Scientist: An aspartate on one of the target's helices takes hydrogen bonds from a stretch of the starting nanobody's CDR2 loop. The target is H-NS/StpA-binding protein 2 from Serratia.

Its sequence is: MTTTLEYLMTFRKCSSLDSLEKVYDKLHYSIDNDTEMGNMYRAADHRRAELVSGKLFDLGKIPKTLWARVL

The starting nanobody is: QVQLVESGGGLVQAGGSLRLSCAASGSKRPFPIMGWYRQAPGKQRELVAAITLSGDTKYGDFVKGRFTISRGNAKNTVYLQMNSLSVEDTAVYYCAASERFSSRGGFDYWGQGTQVTVSS

Co-folded model of the target and the binder:
Amino acid sequence: MTTTLEYLMTFRKCSSLDSLEKVYDKLHYSIDNDTEMGNMYRAADHRRAELVSGKLFDLGKIPKTLWARVL
Amino acid sequence: QVQLVESGGGLVQAGGSLRLSCAASGSKRPFPIMGWYRQAPGKQRELVAAITLSGDTKYGDFVKGRFTISRGNAKNTVYLQMNSLSVEDTAVYYCAASERFSSRGGFDYWGQGTQVTVSS
């Protein structure tokens, strides 16, 4: 079972939103398990927020104000 | 090719509830952001609610806890549960989706809108 943290570490190899979205697309089509897909979605959103803000956050520690800014 | 189709609008008495649905088709993968906007005649379009794939949300200030946005299990559908409706909520409600996060916001795709009319 691939965890959210493991997916985040994969996405952290990406330094741009464009490269992140390419990795996301590949993973989306390769995962066949709802729990792992949910883990991947959480990690992808986390990394998208990191890339937009230019800051790193531990899982679950992205401030609500950052979400309001990117939404 | 991408289409967003709203449903669930209609006429409702003040104090009542409606649930709006939006289905995305023609996209190859779930949108990172989906949301709802509304526009009353003579007014600017305003954000009602937005949601990410992982469930983080934003609501317009006028919502005041009355509305809830959610996504379906397959993530290609977004819902808006509207409770405690008043005549000020009368508007065309638009579904919107974005293929990417942006520090400035904005949505790439828009639905045709569904009318919500609240009578007193």

Colleague: That residue is the target's Asp45, numbering each chain sequentially and using no antibody scheme. The complexes are computed models, and every binding outcome is a prediction drawn from them, with nothing measured. Each trial edits the parent, meaning the best design so far, and is compared with it.

Scientist: Is F107Y, in CDR3, predicted to improve on the starting design?

Colleague: Yes, an improvement, and it becomes the parent. The binder's Phe107 has no steady contact with the target, while Tyr107 just grazes the target's C-terminal Leu71. Tyrosine keeps the ring and adds a hydroxyl, which may suit a partly exposed edge, though so faint a contact hardly explains the gain.

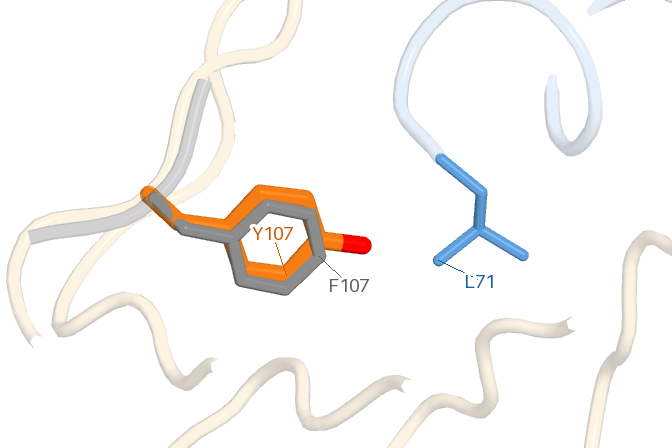
F107Y beside the target's Leu71, with the old side chain gray, the new one orange and the target blue. Here and below, any dashes link polar atoms that lie close in one sampled model; the discussion ignores those that don't recur across predictions.

Scientist: Would the binder bind better or worse after T57I in CDR2 and R100K in CDR3?

Colleague: Worse, the models suggest, so the parent stays. Binder position 57 only brushes the target's Leu71 either way. The binder's Arg100 forms a salt bridge with the target's Asp18, whereas Lys100 scarcely reaches Asp18 or nearby Glu21. Lysine keeps the charge but lacks arginine's reach and broad hydrogen-bonding tip. That is a plausible cause, although the edits are not separated.

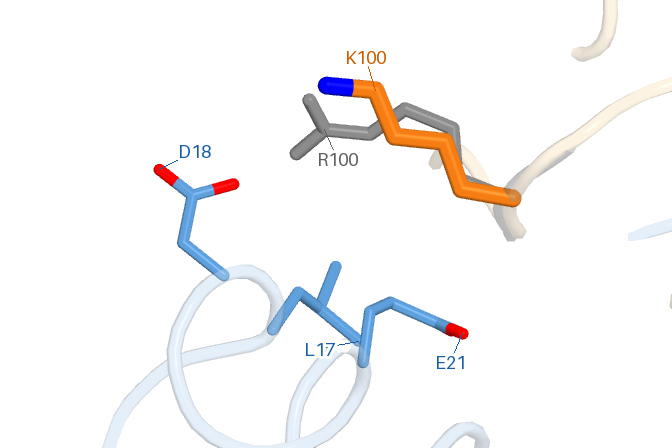
R100K with the target's Leu17, Asp18 and Glu21.

Scientist: Say what L53Y, in CDR2, does to the interaction.

Colleague: It is predicted to loosen it greatly. The binder's Leu53 rests against the target's Tyr24 and Tyr41, with its backbone hydrogen-bonded to Asp45. Tyr53 lies against the target's Gly38, Tyr41 and Arg42 instead, and the pose shifts. In CDR1, Pro30 gains contact with the target's Tyr41, but Lys28 loses its backbone bond to the target's Tyr29, and Arg29 loses a salt bridge to Glu21 and packing against Tyr24. The ring seems too large for leucine's place.

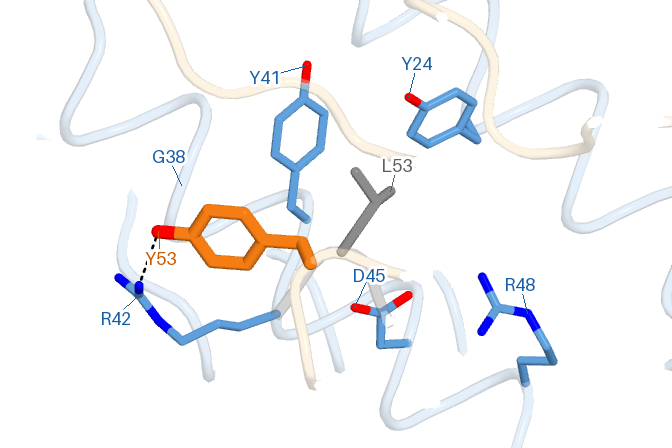
L53Y among the target's Tyr24, Gly38, Tyr41, Arg42 and Asp45.

Scientist: I only have budget for variants that improve binding. Does P32M, in CDR1, qualify?

Colleague: It doesn't; predicted binding goes down. The binder's Pro32 sits against the target's Arg48. Met32 keeps that contact and also reaches the target's Glu21, but the binder's Arg100 loses its salt bridge to Asp18. A longer, more flexible side chain may disturb that pairing, costing more than the extra packing returns.

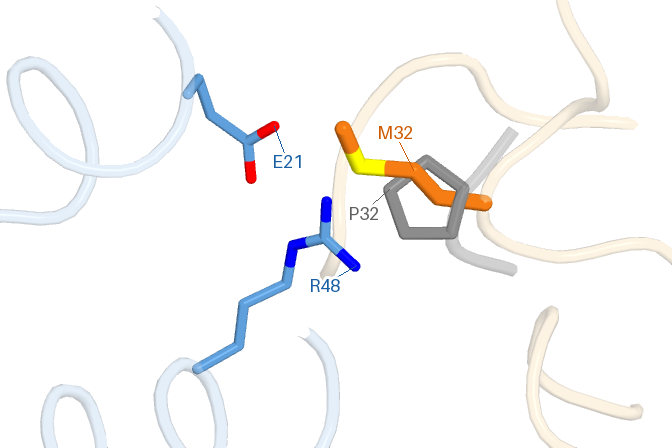
P32M with the target's Glu21 and Arg48.

Scientist: Is binding enhanced by S102D and S103A together, in CDR3?

Colleague: No, it is predicted to be diminished. Both serines only skim the target around Val52 and Arg69. Afterward, Asp102 grazes the target's Val70, while Ala103 makes a backbone-to-backbone hydrogen bond with Val70 and leans on Leu71. The binder's Arg104 also meets Val70. However, its Arg100 loses the bridge to Asp18, and its Phe101 comes off Asp45. The loop appears to trade useful contacts for poorer ones, though neither edit can be blamed alone.

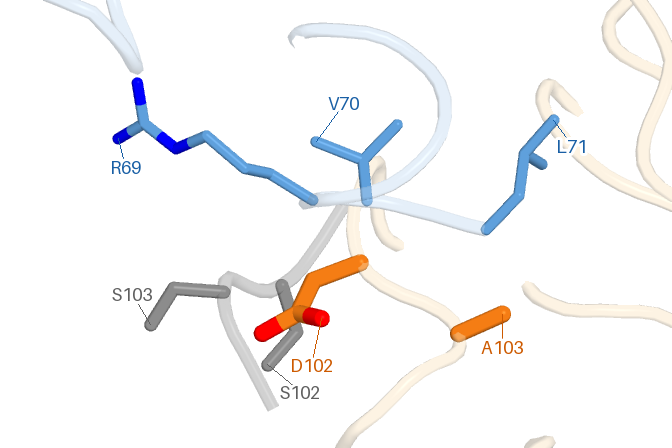
S102D and S103A near the target's Arg69, Val70 and Leu71, with the old binder laid onto the new pose.

Scientist: Is S54K, in CDR2, predicted to be an improvement on the parent?

Colleague: No, a large step backward. The binder's Ser54 nestles against the target's Arg42 and Asp45, hydrogen-bonding to Asp45 through both backbone and side chain. With lysine, the models settle on no reliable arrangement, so there are no new contacts to read. A positive charge near an aspartate sounds attractive, but a long side chain probably cannot reproduce serine's close fit.

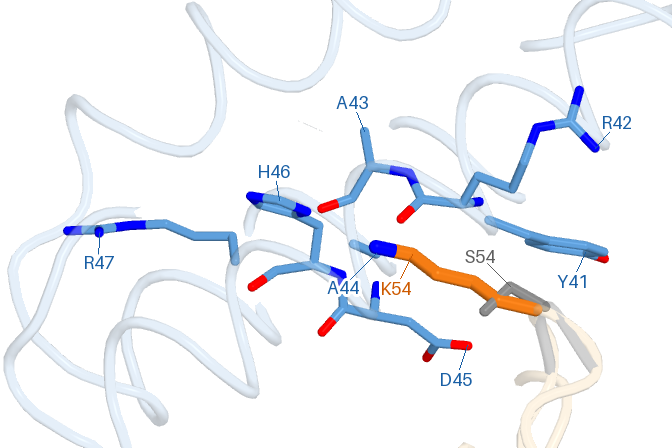
S54K laid onto the parent's pose, beside the target's Tyr41 through Arg47.

Scientist: Would binding be better or worse after K58W, in CDR2?

Colleague: Far worse, by prediction. The binder's Lys58 lies along the target's Ala68 and Leu71 and hydrogen-bonds to the backbone of Ala68. Trp58 keeps the packing without that bond, and the binder's Asp56 loses its hydrogen bond to the target's Trp67. Lysine's flexible amine may suit a backbone carbonyl near the end of a helix in a way that a rigid ring cannot.

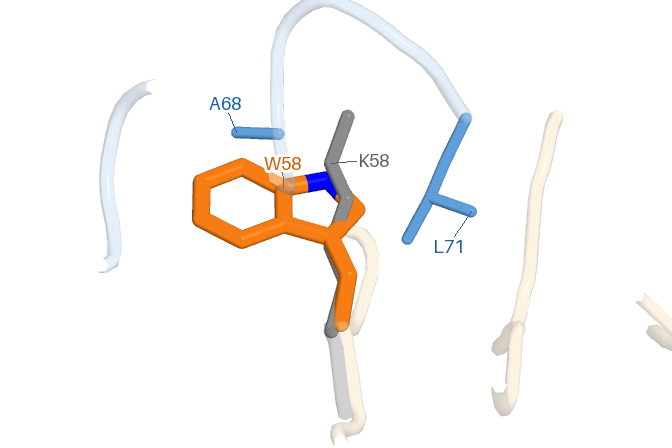
K58W with the target's Ala68 and Leu71.

Scientist: What does D56Y, in CDR2, do to the interaction?

Colleague: Nothing notable; the modelled interaction holds, and the parent stays. The binder's Asp56 both touches and hydrogen-bonds to the target's Trp67. Tyr56 keeps only the packing, and the binder's Thr52 loses touch with Trp67. Either that hydrogen bond is worth little or the aromatic contact makes up for it.

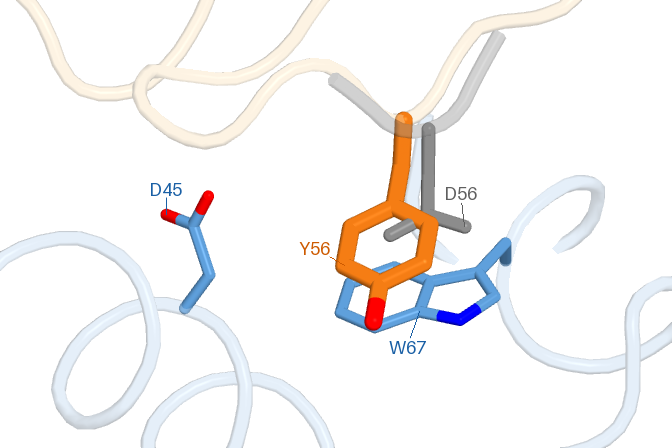
D56Y with the target's Asp45 and Trp67.

Scientist: If I pay only for improved binding, does S54E qualify?

Colleague: It doesn't; expected binding falls sharply. The serine hydroxyl that bonds to the target's Asp45 is gone, and the variant cannot be placed with confidence. Glutamate could repel Asp45, but since lysine fails too, excess length and the missing hydroxyl are the likelier common causes.

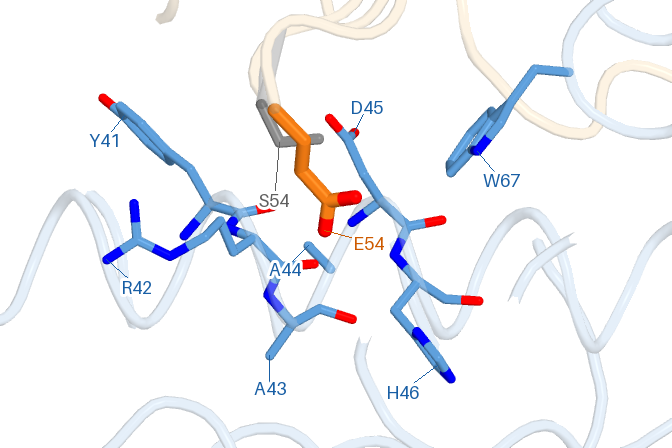
S54E laid onto the parent's pose, near the target's Tyr41, Arg42, Asp45 and Trp67.

Scientist: Is binding to the target enhanced by D56W?

Colleague: No, it is essentially unaltered in the models, so Asp56 remains. Like tyrosine, Trp56 rests against the target's Trp67 without aspartate's hydrogen bond, and the binder's Thr52 again loses its contact there. This position seems to have room for a large ring without rewarding one.

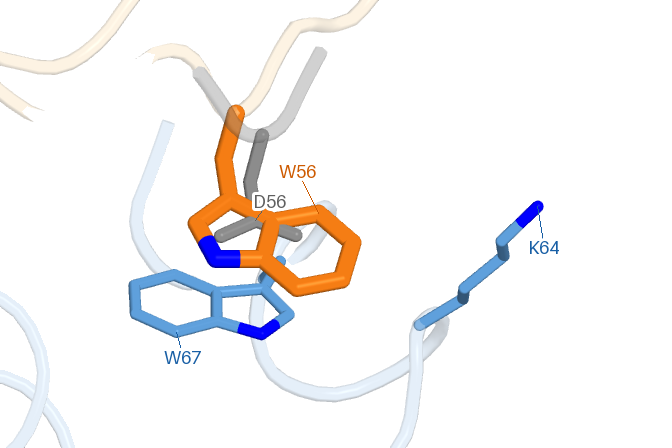
D56W with the target's Lys64 and Trp67.

Scientist: Is I33M, in CDR1, predicted to improve on the parent?

Colleague: No, a step backward. Both isoleucine and methionine contact the target's Leu71. With methionine, though, the binder's Ala50 parts from Leu71, and its framework Lys75 parts from the target's Tyr41. Compact, branched isoleucine may seat the target's tail better than a flexible chain of similar hydrophobicity.

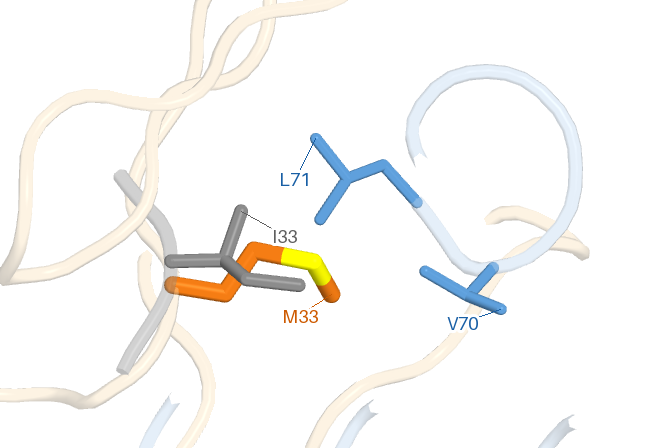
I33M with the target's Val70 and Leu71.

Scientist: Would the binder do better or worse after S54D?

Colleague: Much worse, the prediction says. Where the binder's Ser54 fits closely against the target's Arg42 and Asp45, this variant yields no trustworthy pose. Aspartate is shorter than glutamate, but its charged side chain still cannot donate serine's hydrogen bond, and it would presumably press one carboxylate against another.

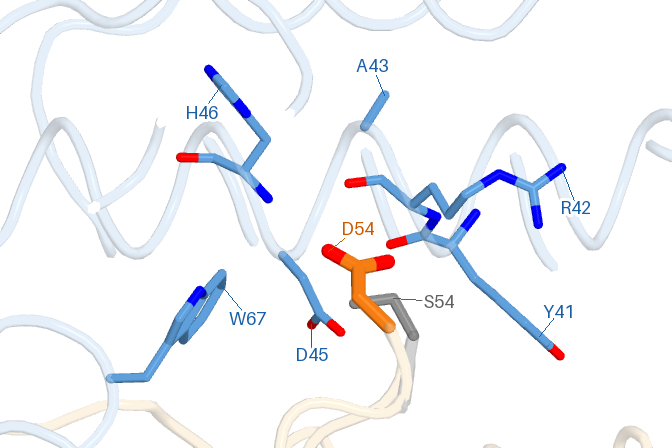
S54D laid onto the parent's pose, near the target's Arg42, Asp45, His46 and Trp67.

Scientist: Say what K28R and P30G, both in CDR1, do to the interaction.

Colleague: They tighten the modelled interaction, and both join Tyr107 in the parent. The backbone hydrogen bond from binder position 28 moves from the target's Tyr29 to its His28. Gly30 keeps proline's backbone bond to the target's Tyr24 but gives up packing on His28. Between them, the binder's Arg29 exchanges its own packing on His28 for backbone bonds to Tyr24 and His28. Farther off, the binder's Phe101 leaves Asp45 for the target's Val52. Glycine's flexibility may let the loop settle along the helix, but the credit belongs to the pair.

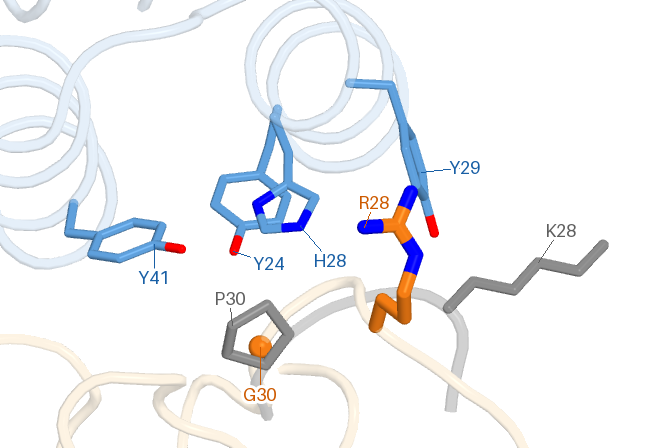
K28R and P30G with the target's Tyr24, His28, Tyr29 and Tyr41.

Scientist: On this parent, does D56W earn a place in my budget?

Colleague: It doesn't; predicted binding is flat. Trp56 again keeps contact with the target's Trp67 and gives up the hydrogen bond, while the binder's Phe101 moves back from the target's Val52 to Asp45. The altered CDR1 apparently makes bulk here no more useful.

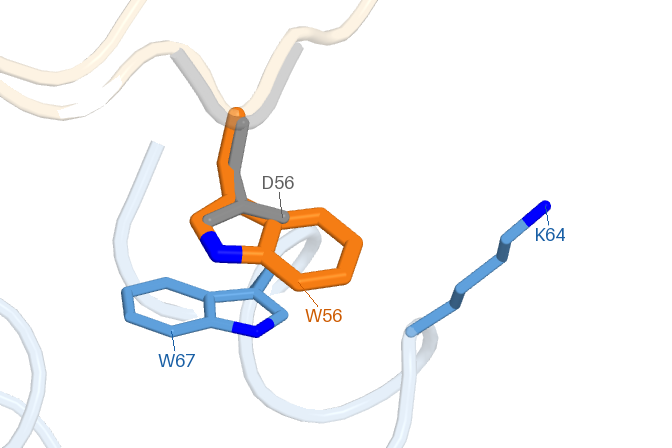
D56W beside the target's Lys64 and Trp67.

Scientist: Is binding enhanced by P32Q combined with S54Q?

Colleague: No, it is predicted to be greatly diminished. In the parent, Pro32 meets the target's Arg48 and Ser54 bonds to Asp45, but the variant has no dependable placement. Glutamine is neutral, so the result fits a need for serine's size and geometry. Still, both positions have suffered from single edits, and either could contribute.

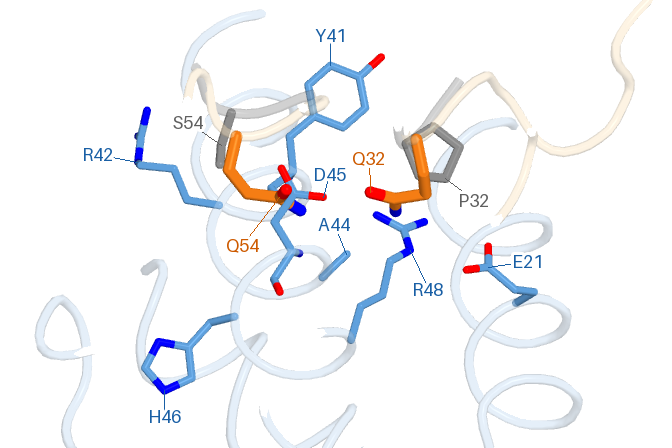
P32Q and S54Q laid onto the parent's pose, with the target's Glu21, Arg42, Asp45 and Arg48.

Scientist: Is R29G in CDR1, together with S54K, predicted to be an improvement?

Colleague: No, a major step backward. The binder's Arg29 forms salt bridges with the target's Glu21 and Asp25 and lies against Tyr24, despite the like charge of the target's Arg48 nearby. Glycine removes that side chain, lysine removes the hydroxyl that bonds to Asp45, and no convincing pose emerges. Since S54K is already very damaging alone, this says little about R29G.

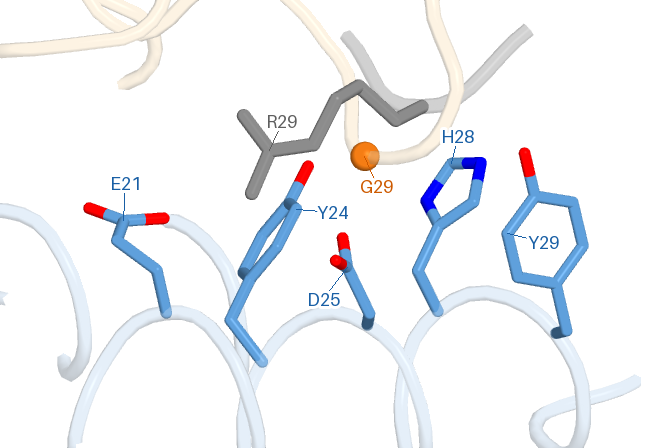
R29G, with the variant laid onto the parent's pose, near the target's Glu21, Tyr24, Asp25 and His28.

Scientist: Would binding be better or worse after R29Y with L53V?

Colleague: Far worse, as computed. The binder's Tyr29 touches the target's Asp25 but has none of arginine's salt bridges, and its neighbors Arg28 and Gly30 lose their backbone bonds to the target's His28 and Tyr24. The binder's Val53 keeps contact with the target's Tyr41, losing Tyr24 and the backbone bond to Asp45. Valine may be too short to span those rings, but both edits remove contacts, so their shares are unclear.

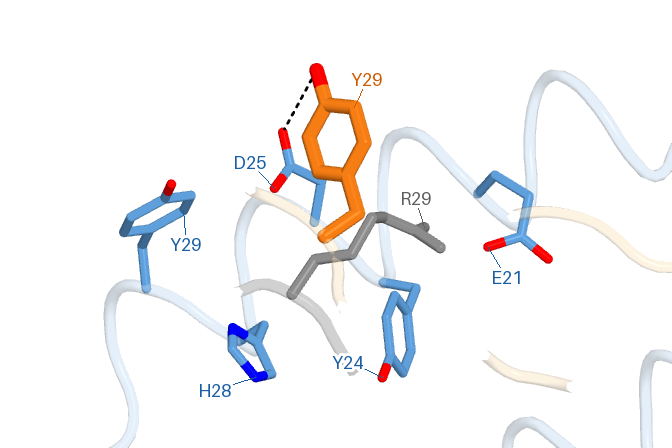
R29Y with the target's Glu21, Tyr24, Asp25, His28 and Tyr29.

Scientist: What does D56N do to the interaction?

Colleague: It is predicted to tighten it, and Asn56 enters the parent. Asparagine lies against the target's Trp67 without aspartate's hydrogen bond. The binder's Arg29 gains packing on the target's Asp25 but loses its backbone bond to His28. The binder's Gly30 also loses its bond to Tyr24, and its Ala50 comes off Leu71. These contacts don't explain the gain. Shedding a negative charge near the target's Asp45 might help, but tyrosine and tryptophan shed it too without benefit, so staying small or polar would also have to matter.

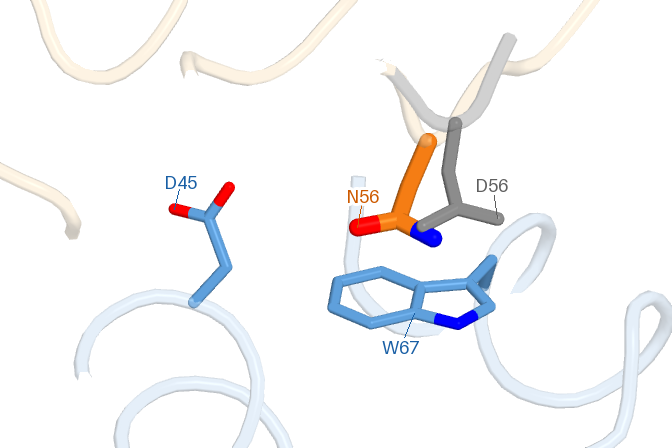
D56N with the target's Asp45 and Trp67.

Scientist: With budget only for better binding, does R29Y alone qualify?

Colleague: It doesn't; predicted binding drops steeply. In this parent, Arg29 forms salt bridges with the target's Glu21 and Asp25, hydrogen-bonds to the backbone of Glu21, and holds Tyr24 through packing and a backbone bond. Tyrosine merely rests against the target's Asp25 and His28. With the edit isolated, the likely lesson is that this acidic helix face needs a long, positively charged partner.

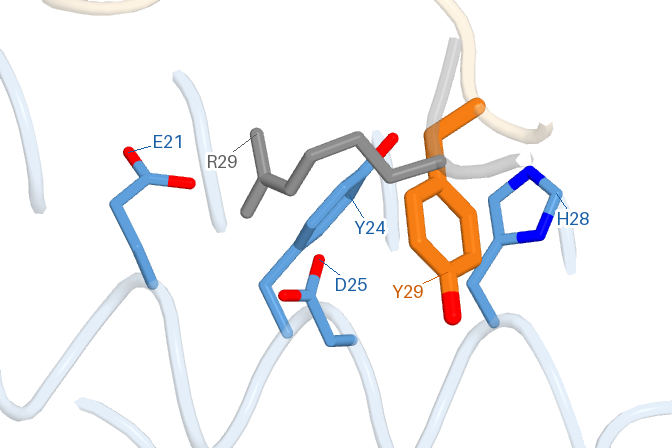
R29Y beside the target's Glu21, Tyr24, Asp25 and His28.

Scientist: Which design comes out best overall?

Colleague: The one carrying F107Y, K28R, P30G and D56N. It is predicted to bind far better than the start, and its interface is modelled with confidence.

Its sequence is: QVQLVESGGGLVQAGGSLRLSCAASGSRRGFPIMGWYRQAPGKQRELVAAITLSGNTKYGDFVKGRFTISRGNAKNTVYLQMNSLSVEDTAVYYCAASERFSSRGGYDYWGQGTQVTVSS

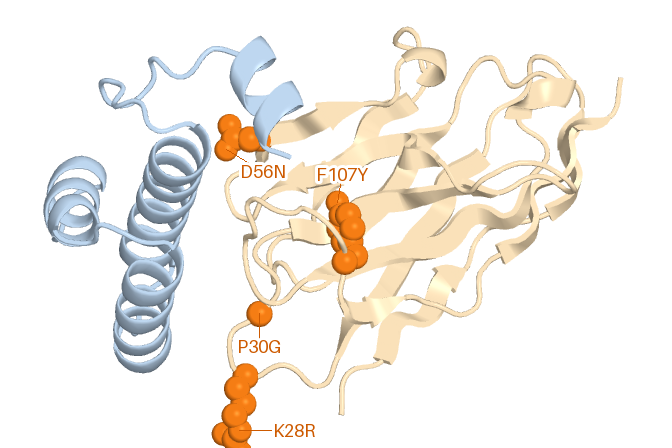
The whole final complex, with the target pale blue, the binder pale orange and the side chains that differ from the start as orange spheres.

Scientist: So what does this target want from a binder?

Colleague: The predictions favor a close polar fit around the target's Asp45, supplied by the binder's Thr52, Ser54 and the backbone of Leu53, whose side chain spans the target's Tyr24 and Tyr41. They favor arginine at binder position 29 for the target's Glu21 and Asp25, and probably at 100 for Asp18. At the target's tail, they favor the binder's Ile33 against Leu71 and its Lys58 bonding to the backbone of Ala68. The binder's Pro32 and Phe101 cover the target's Arg48.

The predicted gains come from around that core: tyrosine at binder position 107, arginine at 28 paired with glycine at 30, and small, neutral asparagine at 56, where large rings are only tolerated. The models argue against larger or charged replacements for Ser54, tyrosine at 29 or 53, tryptophan at 58, and methionine at 32 or 33. They also disfavor new packing that comes at the expense of an existing salt bridge.